The target is the hydrogenase maturation factor HypA from Desulfatibacillum aliphaticivorans.

Target sequence: MHEMGIALQIAEIAKSAIPKTPADLKVKAVNLRVGKLTAIVPDSLRFCFEIVAKDTPLAEAELNIEEIPIVAVCKECYTETIITDADFSCEKCKSGKLDIISGRELTVSSIEVADPEEMKQAQKKSKKEK

Starting antibody Fv, with the heavy (H:) and light (L:) chains each numbered sequentially: VH: EVQLVESGGGLVQPGRSLRLSCAASGFPISINDMNWVRQAPGKGLEWVSGIKAGRGYTSYADSVQGRFTISRDNGKNSLYLQMNSLRAEDTALYFCAKEDLSGPEVGGLDVWGQGTMVTVSS VL: QSELTQPRSVSGSPGQSVTISCTGSSSNSLVLSDIHWYQQHPGKAPKLLISGDTDRPSGVPDRFSGSKSGNTASLTISGLQAEDEADYYCQSDHLLLPVKVFGTGTDVTVL

Folding the sequences together gives this model.
């Protein structure tokens, strides 16, 4: 898995989602849904994102990752099974005939922005506390 | 055994509405990712909309966002496309299609219906 | 609407190999996409030939093969047969965006 390439794409998507007004908004957080089938290591993705977000409106953004479990449905008995190991079989009837309905996710679900007034207040507070 | 049959196409005036249906047999629609794909006469394929298995998260092509609504009725094992504010460029053969969910990777559209024709003309 | 670029037509004699390219754009790169291929005979619904760049569904002859390198995916038909005369489409599933995009389509002619 190429976490650096994924981080670049996440950053582009997040930047495009920033409201144009008010101007000069900074991103506080980028919220992701990441399925366990992607085999993405969250800490590796966070590290790559920090690198690609440098010198952008995302530079101080936190990457919030919701890990989505692998859920499969048996084609024989329609029992849902949460797959937690290498055993891809129905927990009820032991069939290997499964449809995987969750676990492939990799999406930017939302971003959280800070407005200019919040930044002005933070900067004033920092100077006073010197 | 696995089959999709579209219906509800026809001739409609611009600005009017039409509802397409897709009856599924041989598998439960509620646990499958379902899609609408259209093909204008003599043109290529264009993805229109999809609905995910389970929670039923929906997605739309930009060209139809806000005008079309995908939905399903699990009791009737049927997929629907509500098409509002129709335009001449919506004229196409509309297919319903099922994604292959059996592998760990994203599967292609492995089952297709025959399509139902929608003509938007004055 | 964003499209994937394919040659309009490709031709070959029976027994030859033909290759159909599918190229992403700057706005729809194939690097982070899964690519599927469909065959469509006149008046028929599309049929899935290749999924996930390279996987052949059950019932598809092994003379059909898919590959992807960088921003280009390819479908190769080896041992071309008369029944292979049809339109062929690539289709992307982007890893990060919940949209599907079809290629412009390729008409394969068997000479």
């Amino acid at each position: 898995m190429h976490e650096m390439g994924i981080a670049l794409q996440i950053a582009e998507i997040a930047k495009s989602a920033i409201p144009k007004t008010p101007a000069d908004l900074k991103v506080k957080a980028v919220n992701l849904r990441v399925g366990k089938l992607t085999a993405i290591v969250p800490d590796s993705l966070r590290f790559c994102f920090e690198i690609v977000a440098k010198d952008t409106p995302l530079a101080e953004a936190e990457l919030n990752i919701e890990e989505i479990p692998i859920v499969a449905v048996c084609k024989e008995c329609y029992t849902e099974t949460i797959i937690t190991d290498a055993d891809f079989s129905c927990e009820k009837c032991k069939s290997g005939k499964l449809d995987i309905i969750s676990g492939r996710e990799l999406t930017v679900s939302s971003i959280e922005v800070a407005d200019p007034e919040e930044m002005k207040q933070a900067q004033k507070k920092s100077k006073k506390e010197k | 055994e696995v089959q999709l049959v579209e219906s509800g196409g026809g001739l409609v005036q611009p600005g009017r509405s039409l509802r397409l249906s897709c009856a599924a047999s041989g598998f439960p629609i509620s646990i499958n990712d379902m899609n609408w794909v259209r093909q204008a006469p003599g043109k290529g394929l264009e993805w229109v909309s999809g609905i995910k298995a389970g929670r039923g998260y929906t997605s739309y092509a930009d060209s139809v966002q806000g005008r079309f609504t995908i939905s399903r009725d699990n009791g009737k094992n049927s997929l629907y496309l509500q098409m509002n504010s129709l335009r001449a460029e919506d004229t196409a053969l509309y297919f319903c299609a099922k994604e292959d969910l059996s592998g760990p990777e994203v599967g292609g559209l492995d089952v297709w219906g025959q399509g139902t024709m929608v003509t938007v003309s004055s | 609407q964003s499209e994937l670029t394919q040659p309009r037509s490709v031709s070959g004699s029976p027994g030859q190999s033909v290759t159909i390219s599918c190229t992403g754009s700057s706005s729809n790169s194939l690097v982070l996409s899964d690519i599927h291929w469909y065959q469509q005979h006149p008046g028929k619904a599309p049929k899935l030939l290749i999924s996930g760049d390279t996987d052949r569904p059950s019932g598809v002859p092994d003379r059909f093969s898919g590959s992807k390198s960088g921003n280009t995916a390819s479908l190769t038909i080896s041992g071309l047969q008369a029944e292979d005369e049809a339109d062929y489409y690539c289709q992307s599933d982007h890893l990060l965006l919940p949209v599907k995009v079809f290629g412009t389509g390729t008409d394969v002619t068997v000479l």

All structures and effects of substitutions described here are computational predictions, not measurements.

The first mutant, H:S102F in CDR-H3, has far lower predicted affinity than the starting design. The serine only grazes target residues L98 and D99, and with phenylalanine in its place the antibody can no longer be positioned reliably on the target. There may be too little room for an aromatic ring in this part of the loop. The starting design remains the current lead.

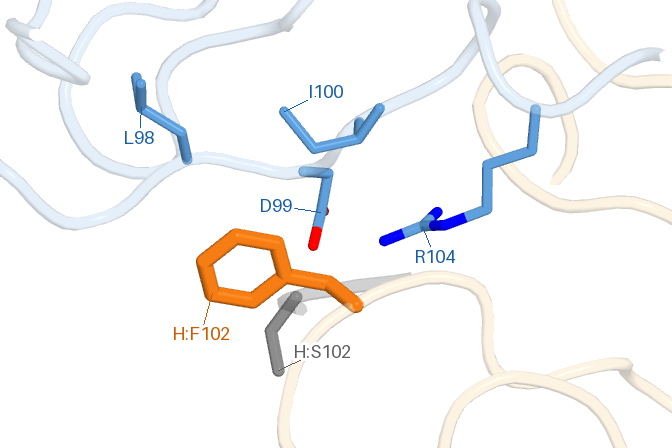
H:S102F is shown with target L98, D99, I100 and R104, with the old side chain in gray, the new one in orange and target residues in blue. Only one of the repeated predictions is pictured each time, with dashes for its possible hydrogen bonds; some don't hold up in repeat predictions, and the text doesn't count them.

With L:L30A in CDR-L1, predicted binding is greatly improved. Neither leucine nor alanine makes a consistent target contact in this comparison, so direct contacts do not explain the gain. One possibility is that the smaller side chain lets the loop settle more favorably against the target. This mutant becomes the current lead.

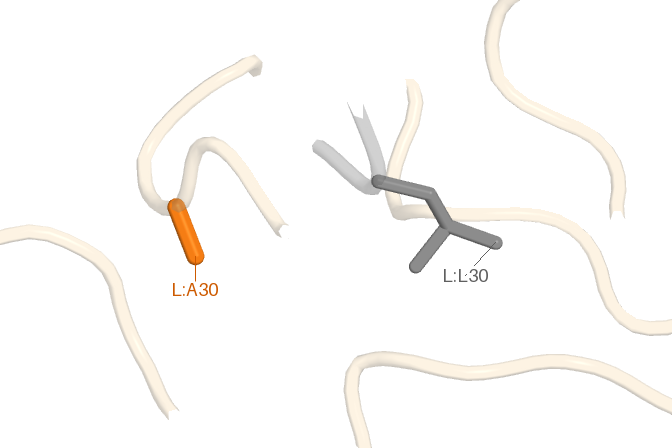
L:L30A is shown with the old binder laid onto the new pose and no target residue near enough to draw.

L:H94N, in CDR-L3, makes predicted affinity fall sharply. The histidine has a marginal contact with I13 on a target helix, whereas asparagine has no persistent partner on the target. So small a contact hardly accounts for the loss, and the histidine ring may also help to shape the loop. L:H94 is retained.

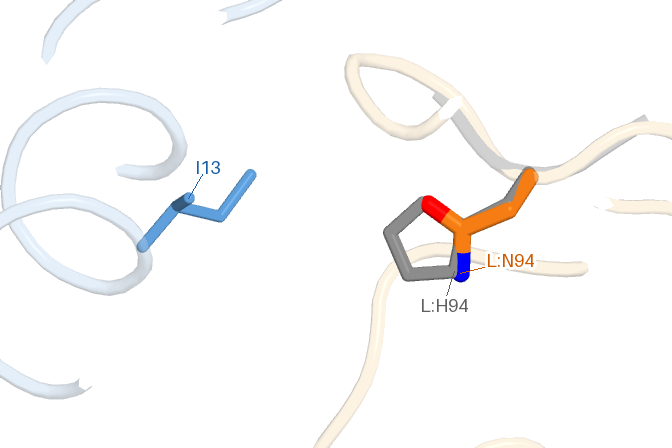
L:H94N is shown beside target I13.

Further along CDR-L3, L:P98D improves the modelled interface. Proline rests against target T107, which aspartate only brushes, but hydrogen bonds involving the backbone appear between L:L95 and target T107 and between L:S27 and target Q9. The benefit may therefore come from releasing the backbone constraint of proline, since the new carboxylate forms no salt bridge with the target. The substitution joins L:L30A in the current lead.

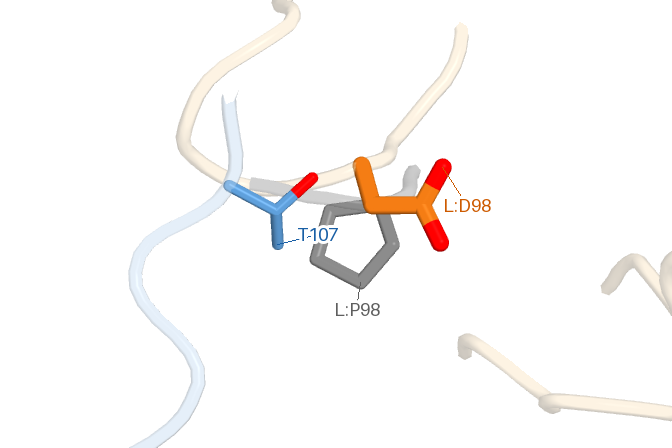
L:P98D is shown beside target T107.

Predicted binding is strongly reduced by H:A53M in CDR-H2. Both side chains lie against target I101, but the mutant loses the packing of H:I31 on target V73 and of H:Y57 on target R33, along with the main-chain hydrogen bond between L:L96 and target V108. Such scattered losses suggest that the longer methionine acts as a wedge and shifts the whole Fv. Alanine stays.

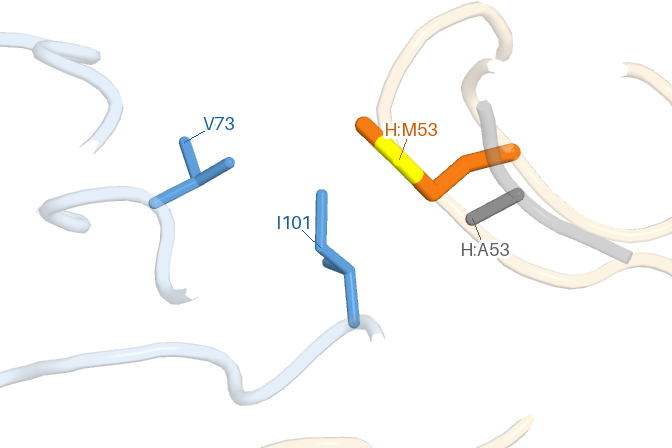
H:A53M is shown with target V73 and I101.

The CDR-H3 mutant H:V106D has much lower predicted affinity. A light contact between valine and target R104 is replaced by a salt bridge, but H:E105 loses its backbone hydrogen bond to that arginine and H:P104 comes away from target L37. The carboxylate may draw R104 out of the arrangement that the loop backbone provides, so that an apparently complementary charge costs more than it returns. The substitution is not kept.

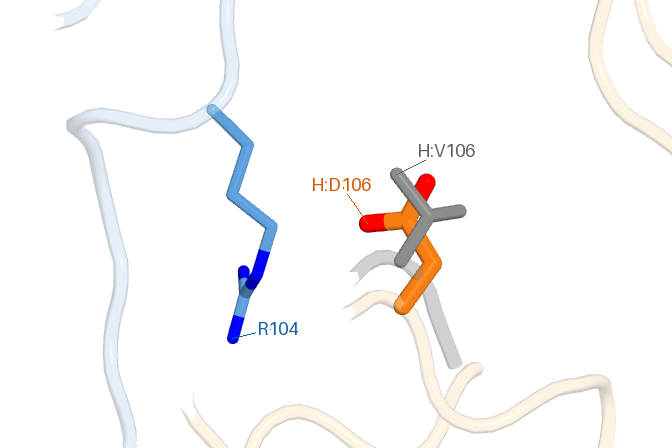
H:V106D is shown beside target R104.

H:G103A, in the same loop, leaves predicted binding essentially unchanged. The backbone hydrogen bond to target R104 is present with either residue, and neighboring H:P104 gains a contact with target I100. The loop appears to accommodate a methyl group here without profiting from the extra packing. The current lead keeps its glycine.

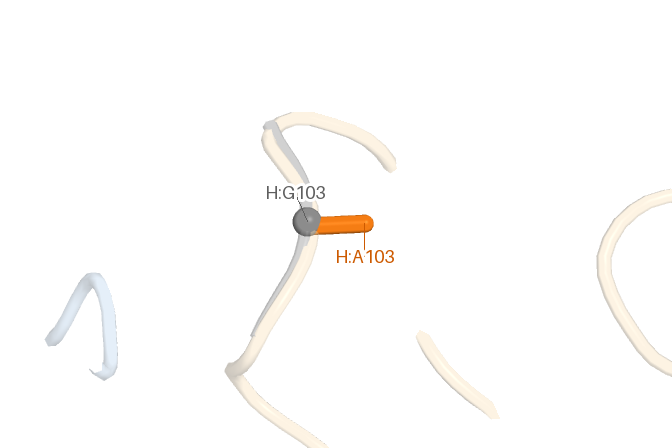
H:G103A is shown with no target residue near enough to draw.

With L:L97P in CDR-L3, the modelled interface deteriorates severely. Leucine makes a hydrophobic contact with target I13, while the proline mutant yields no dependable binding pose. Proline shortens the reach of the side chain, removes the amide hydrogen and restricts the backbone, which could disturb the main-chain pairing of adjacent L:L96 with the target. L:L97 is retained.

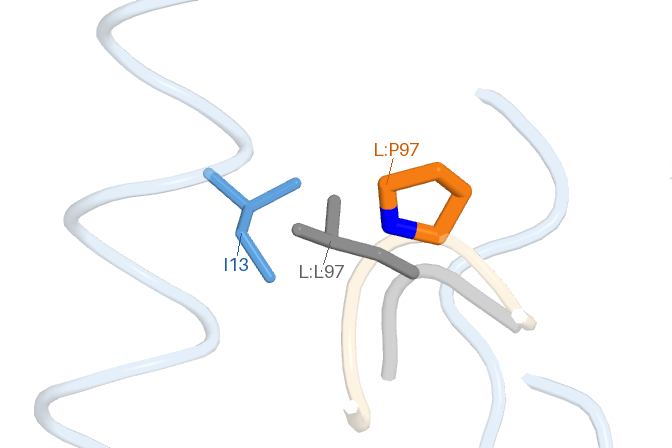
L:L97P is shown near target I13, with the mutant laid onto the earlier design's pose.

Predicted affinity rises with H:G54Y in CDR-H2. Glycine has no consistent contact, whereas tyrosine lies against target I68, V71, I101 and S102. In addition, H:R55 gains a salt bridge with target E66, and L:L96 gains packing against target V108. The ring plausibly helps by covering a largely nonpolar strand surface that glycine cannot reach. The current lead now carries L:L30A/L:P98D/H:G54Y.

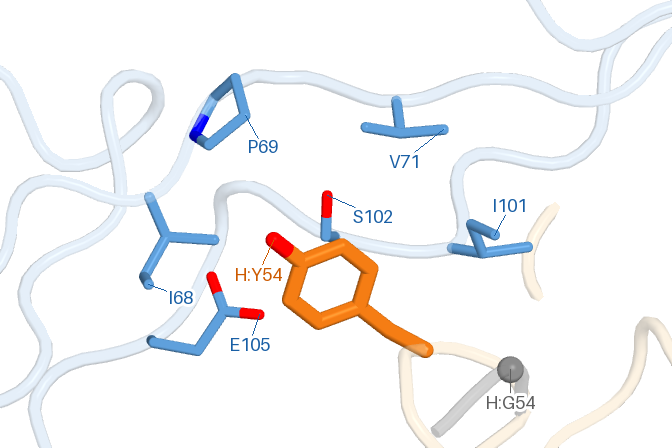
H:G54Y is shown with target I68, P69, V71, I101, S102 and E105.

L:L96K in CDR-L3 greatly reduces predicted binding. The leucine sits among target Q9, I10 and I13 on the helix and L106 and V108 on a strand, and its main chain hydrogen-bonds to that of both strand residues. Lysine keeps only a glancing contact with I13, probably because this mostly hydrophobic groove cannot satisfy a buried charge. Contacts of L:A30 with target G5 and L:V31 with target I6 also disappear, as does the hydrogen bond from L:L95 to target T107. New interactions of L:D98 with target R33 and T107, and of L:L95 with target Q9, do not compensate, and leucine stays.

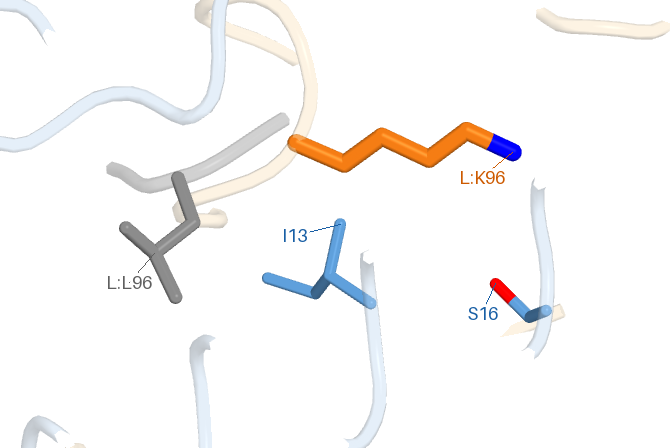
L:L96K is shown with target I13 and S16, with the old binder laid onto the new pose.

The CDR-H2 mutant H:Y54T has lower predicted affinity than the current lead. Threonine forms a hydrogen bond to the backbone of target I101 but gives up the broad packing of the tyrosine. The salt bridge from H:R55 to target E66 and the contact of H:L101 with target I101 are also lost. Surface coverage seems to be worth more here than a polar contact from a small side chain, and H:Y54 is retained.

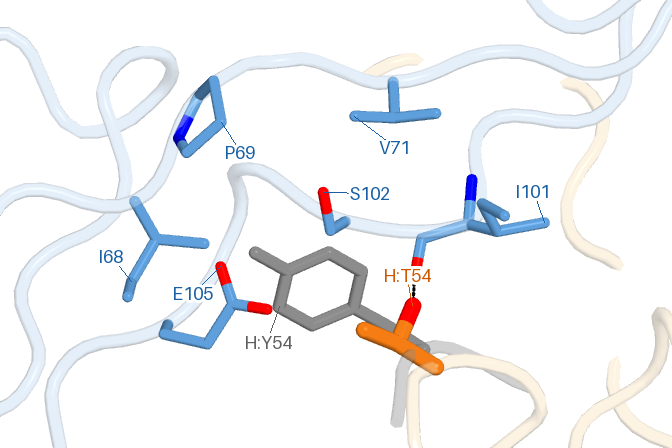
H:Y54T is shown with target I68, P69, V71, I101, S102 and E105.

Predicted affinity is about the same with H:Y57W, also in CDR-H2. Tyrosine rests against target R33, and tryptophan keeps that contact while extending to target I68 and E105. Either aromatic ring appears adequate beside the arginine, and the wider footprint brings no clear benefit. The substitution is not carried forward.

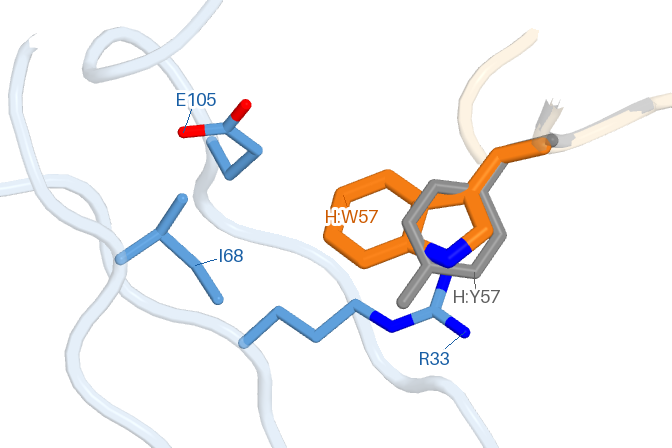
H:Y57W is shown with target R33, I68 and E105.

H:L101F in CDR-H3 causes a large fall in predicted affinity. Leucine packs against target D99 and I101, while its backbone hydrogen-bonds to the main chain of target I100 and to target R104. Phenylalanine preserves only the I101 contact. H:P104 also loses target L37, and H:E105 loses its hydrogen bond to target R104. The bulkier, rigid ring probably displaces the loop from the target strand despite being similarly hydrophobic. Leucine is kept.

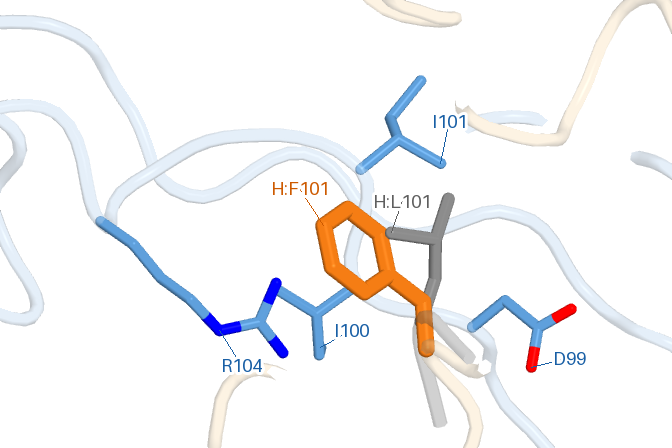
H:L101F is shown with target D99, I100, I101 and R104.

The CDR-H3 substitution H:E105D has no appreciable effect on predicted binding. Glutamate and aspartate both engage target R104 through a backbone hydrogen bond, which may explain why shortening the side chain while keeping its charge matters so little. The current lead retains H:E105.

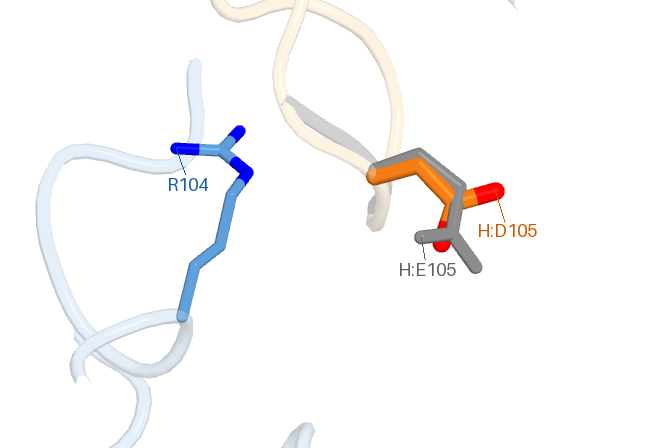
H:E105D is shown beside target R104.

In the CDR-L3 mutant L:L96S, the modelled interface deteriorates markedly. Serine only skims target I13, losing both the packing in the groove and the main-chain pairing with target L106 and V108. L:V31 parts from target I6, although L:D98 gains packing against target T107. Because a small neutral residue fares poorly, as lysine does, the likely common cause is loss of the hydrophobic leucine that seats the loop. L:L96 stays.

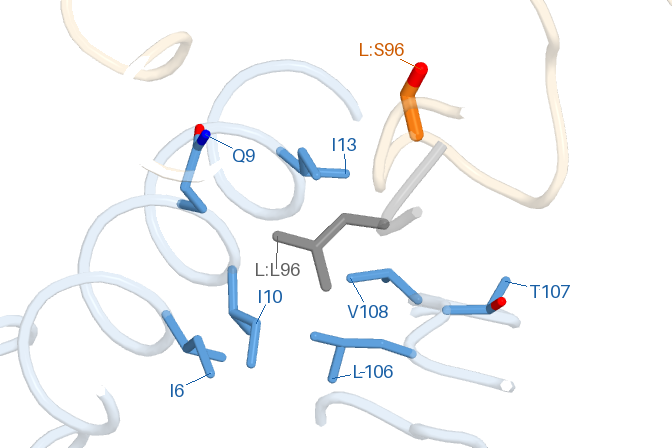
L:L96S is shown with target I6, Q9, I10, I13, L106, T107 and V108.

Predicted binding is reduced by H:S102G in CDR-H3. Serine lightly contacts target K75, L98 and D99, and glycine remains marginally in touch with L98 and D99. The contacts change little, so added loop flexibility may be responsible. Together with H:S102F, this suggests a position suited to a small side chain over either a large one or none. Serine is retained.

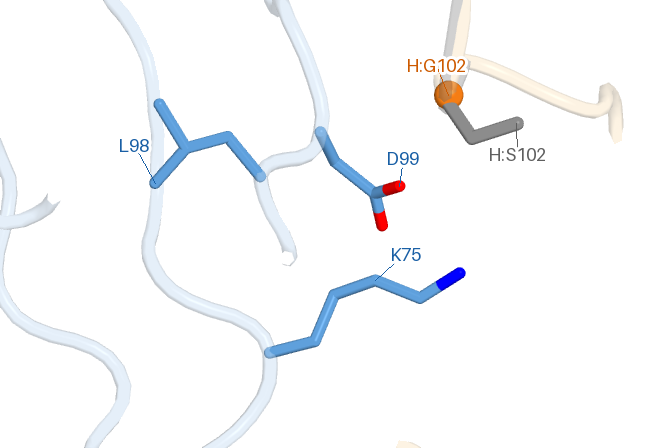
H:S102G is shown with target K75, L98 and D99.

With L:S27P in CDR-L1, predicted affinity holds roughly level. The backbone hydrogen bond to target Q9 persists, suggesting that the serine hydroxyl is dispensable and that the local conformation can accept proline. The current lead is not replaced.

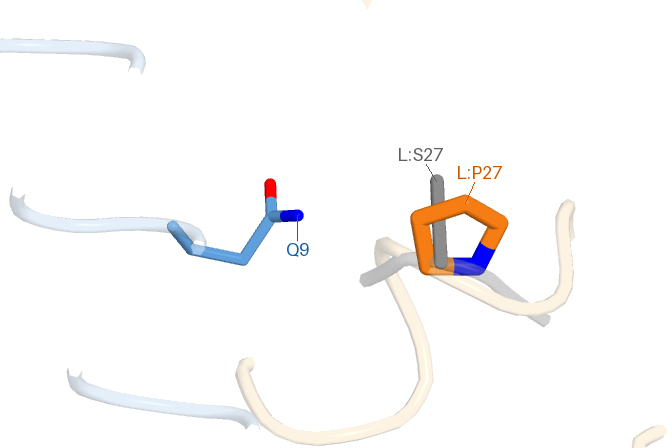
L:S27P is shown beside target Q9.

The best design overall is L:L30A/L:P98D/H:G54Y, which has a confidently modelled interface and greatly improved predicted binding relative to the start.

Its sequence is: VH: EVQLVESGGGLVQPGRSLRLSCAASGFPISINDMNWVRQAPGKGLEWVSGIKAYRGYTSYADSVQGRFTISRDNGKNSLYLQMNSLRAEDTALYFCAKEDLSGPEVGGLDVWGQGTMVTVSS VL: QSELTQPRSVSGSPGQSVTISCTGSSSNSAVLSDIHWYQQHPGKAPKLLISGDTDRPSGVPDRFSGSKSGNTASLTISGLQAEDEADYYCQSDHLLLDVKVFGTGTDVTVL

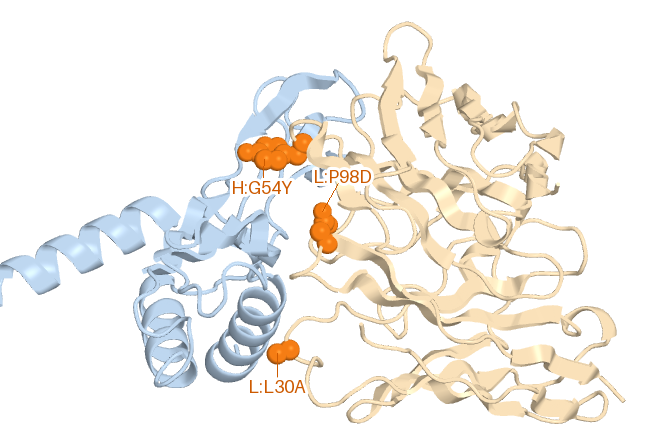
The whole final complex is shown with the target in pale blue, the binder in pale orange and the side chains that differ from the start as orange spheres.

The predictions favor a binder that pairs its CDR3 backbones with target strands and secures them with well-fitting aliphatic side chains. Leucine is preferred at L:96, in the groove formed by target Q9, I10, I13, L106 and V108, flanked by L:L95 on target L106 and L:L97 on target I13. It is also preferred at H:101, along target D99 to I101, with the following CDR-H3 backbone holding target R104. In CDR-H2, the favored pattern is a small alanine at H:53, a tyrosine at H:54 covering target I68, V71 and I101, and an aromatic ring at H:57 against target R33. Alanine at L:30, histidine at L:94, aspartate at L:98 and serine at H:102 are favored over the alternatives tested despite limited direct contact, possibly through their effects on loop shape.

The predictions disfavor polar or charged replacements for L:L96, proline at L:97, added bulk at H:53, H:101 or H:102, and aspartate at H:106. Modest changes are tolerated at H:103, H:105 and L:27, where the contact runs through the backbone. A new salt bridge or hydrogen bond is not expected to improve binding if it comes at the expense of the existing packing and backbone interactions.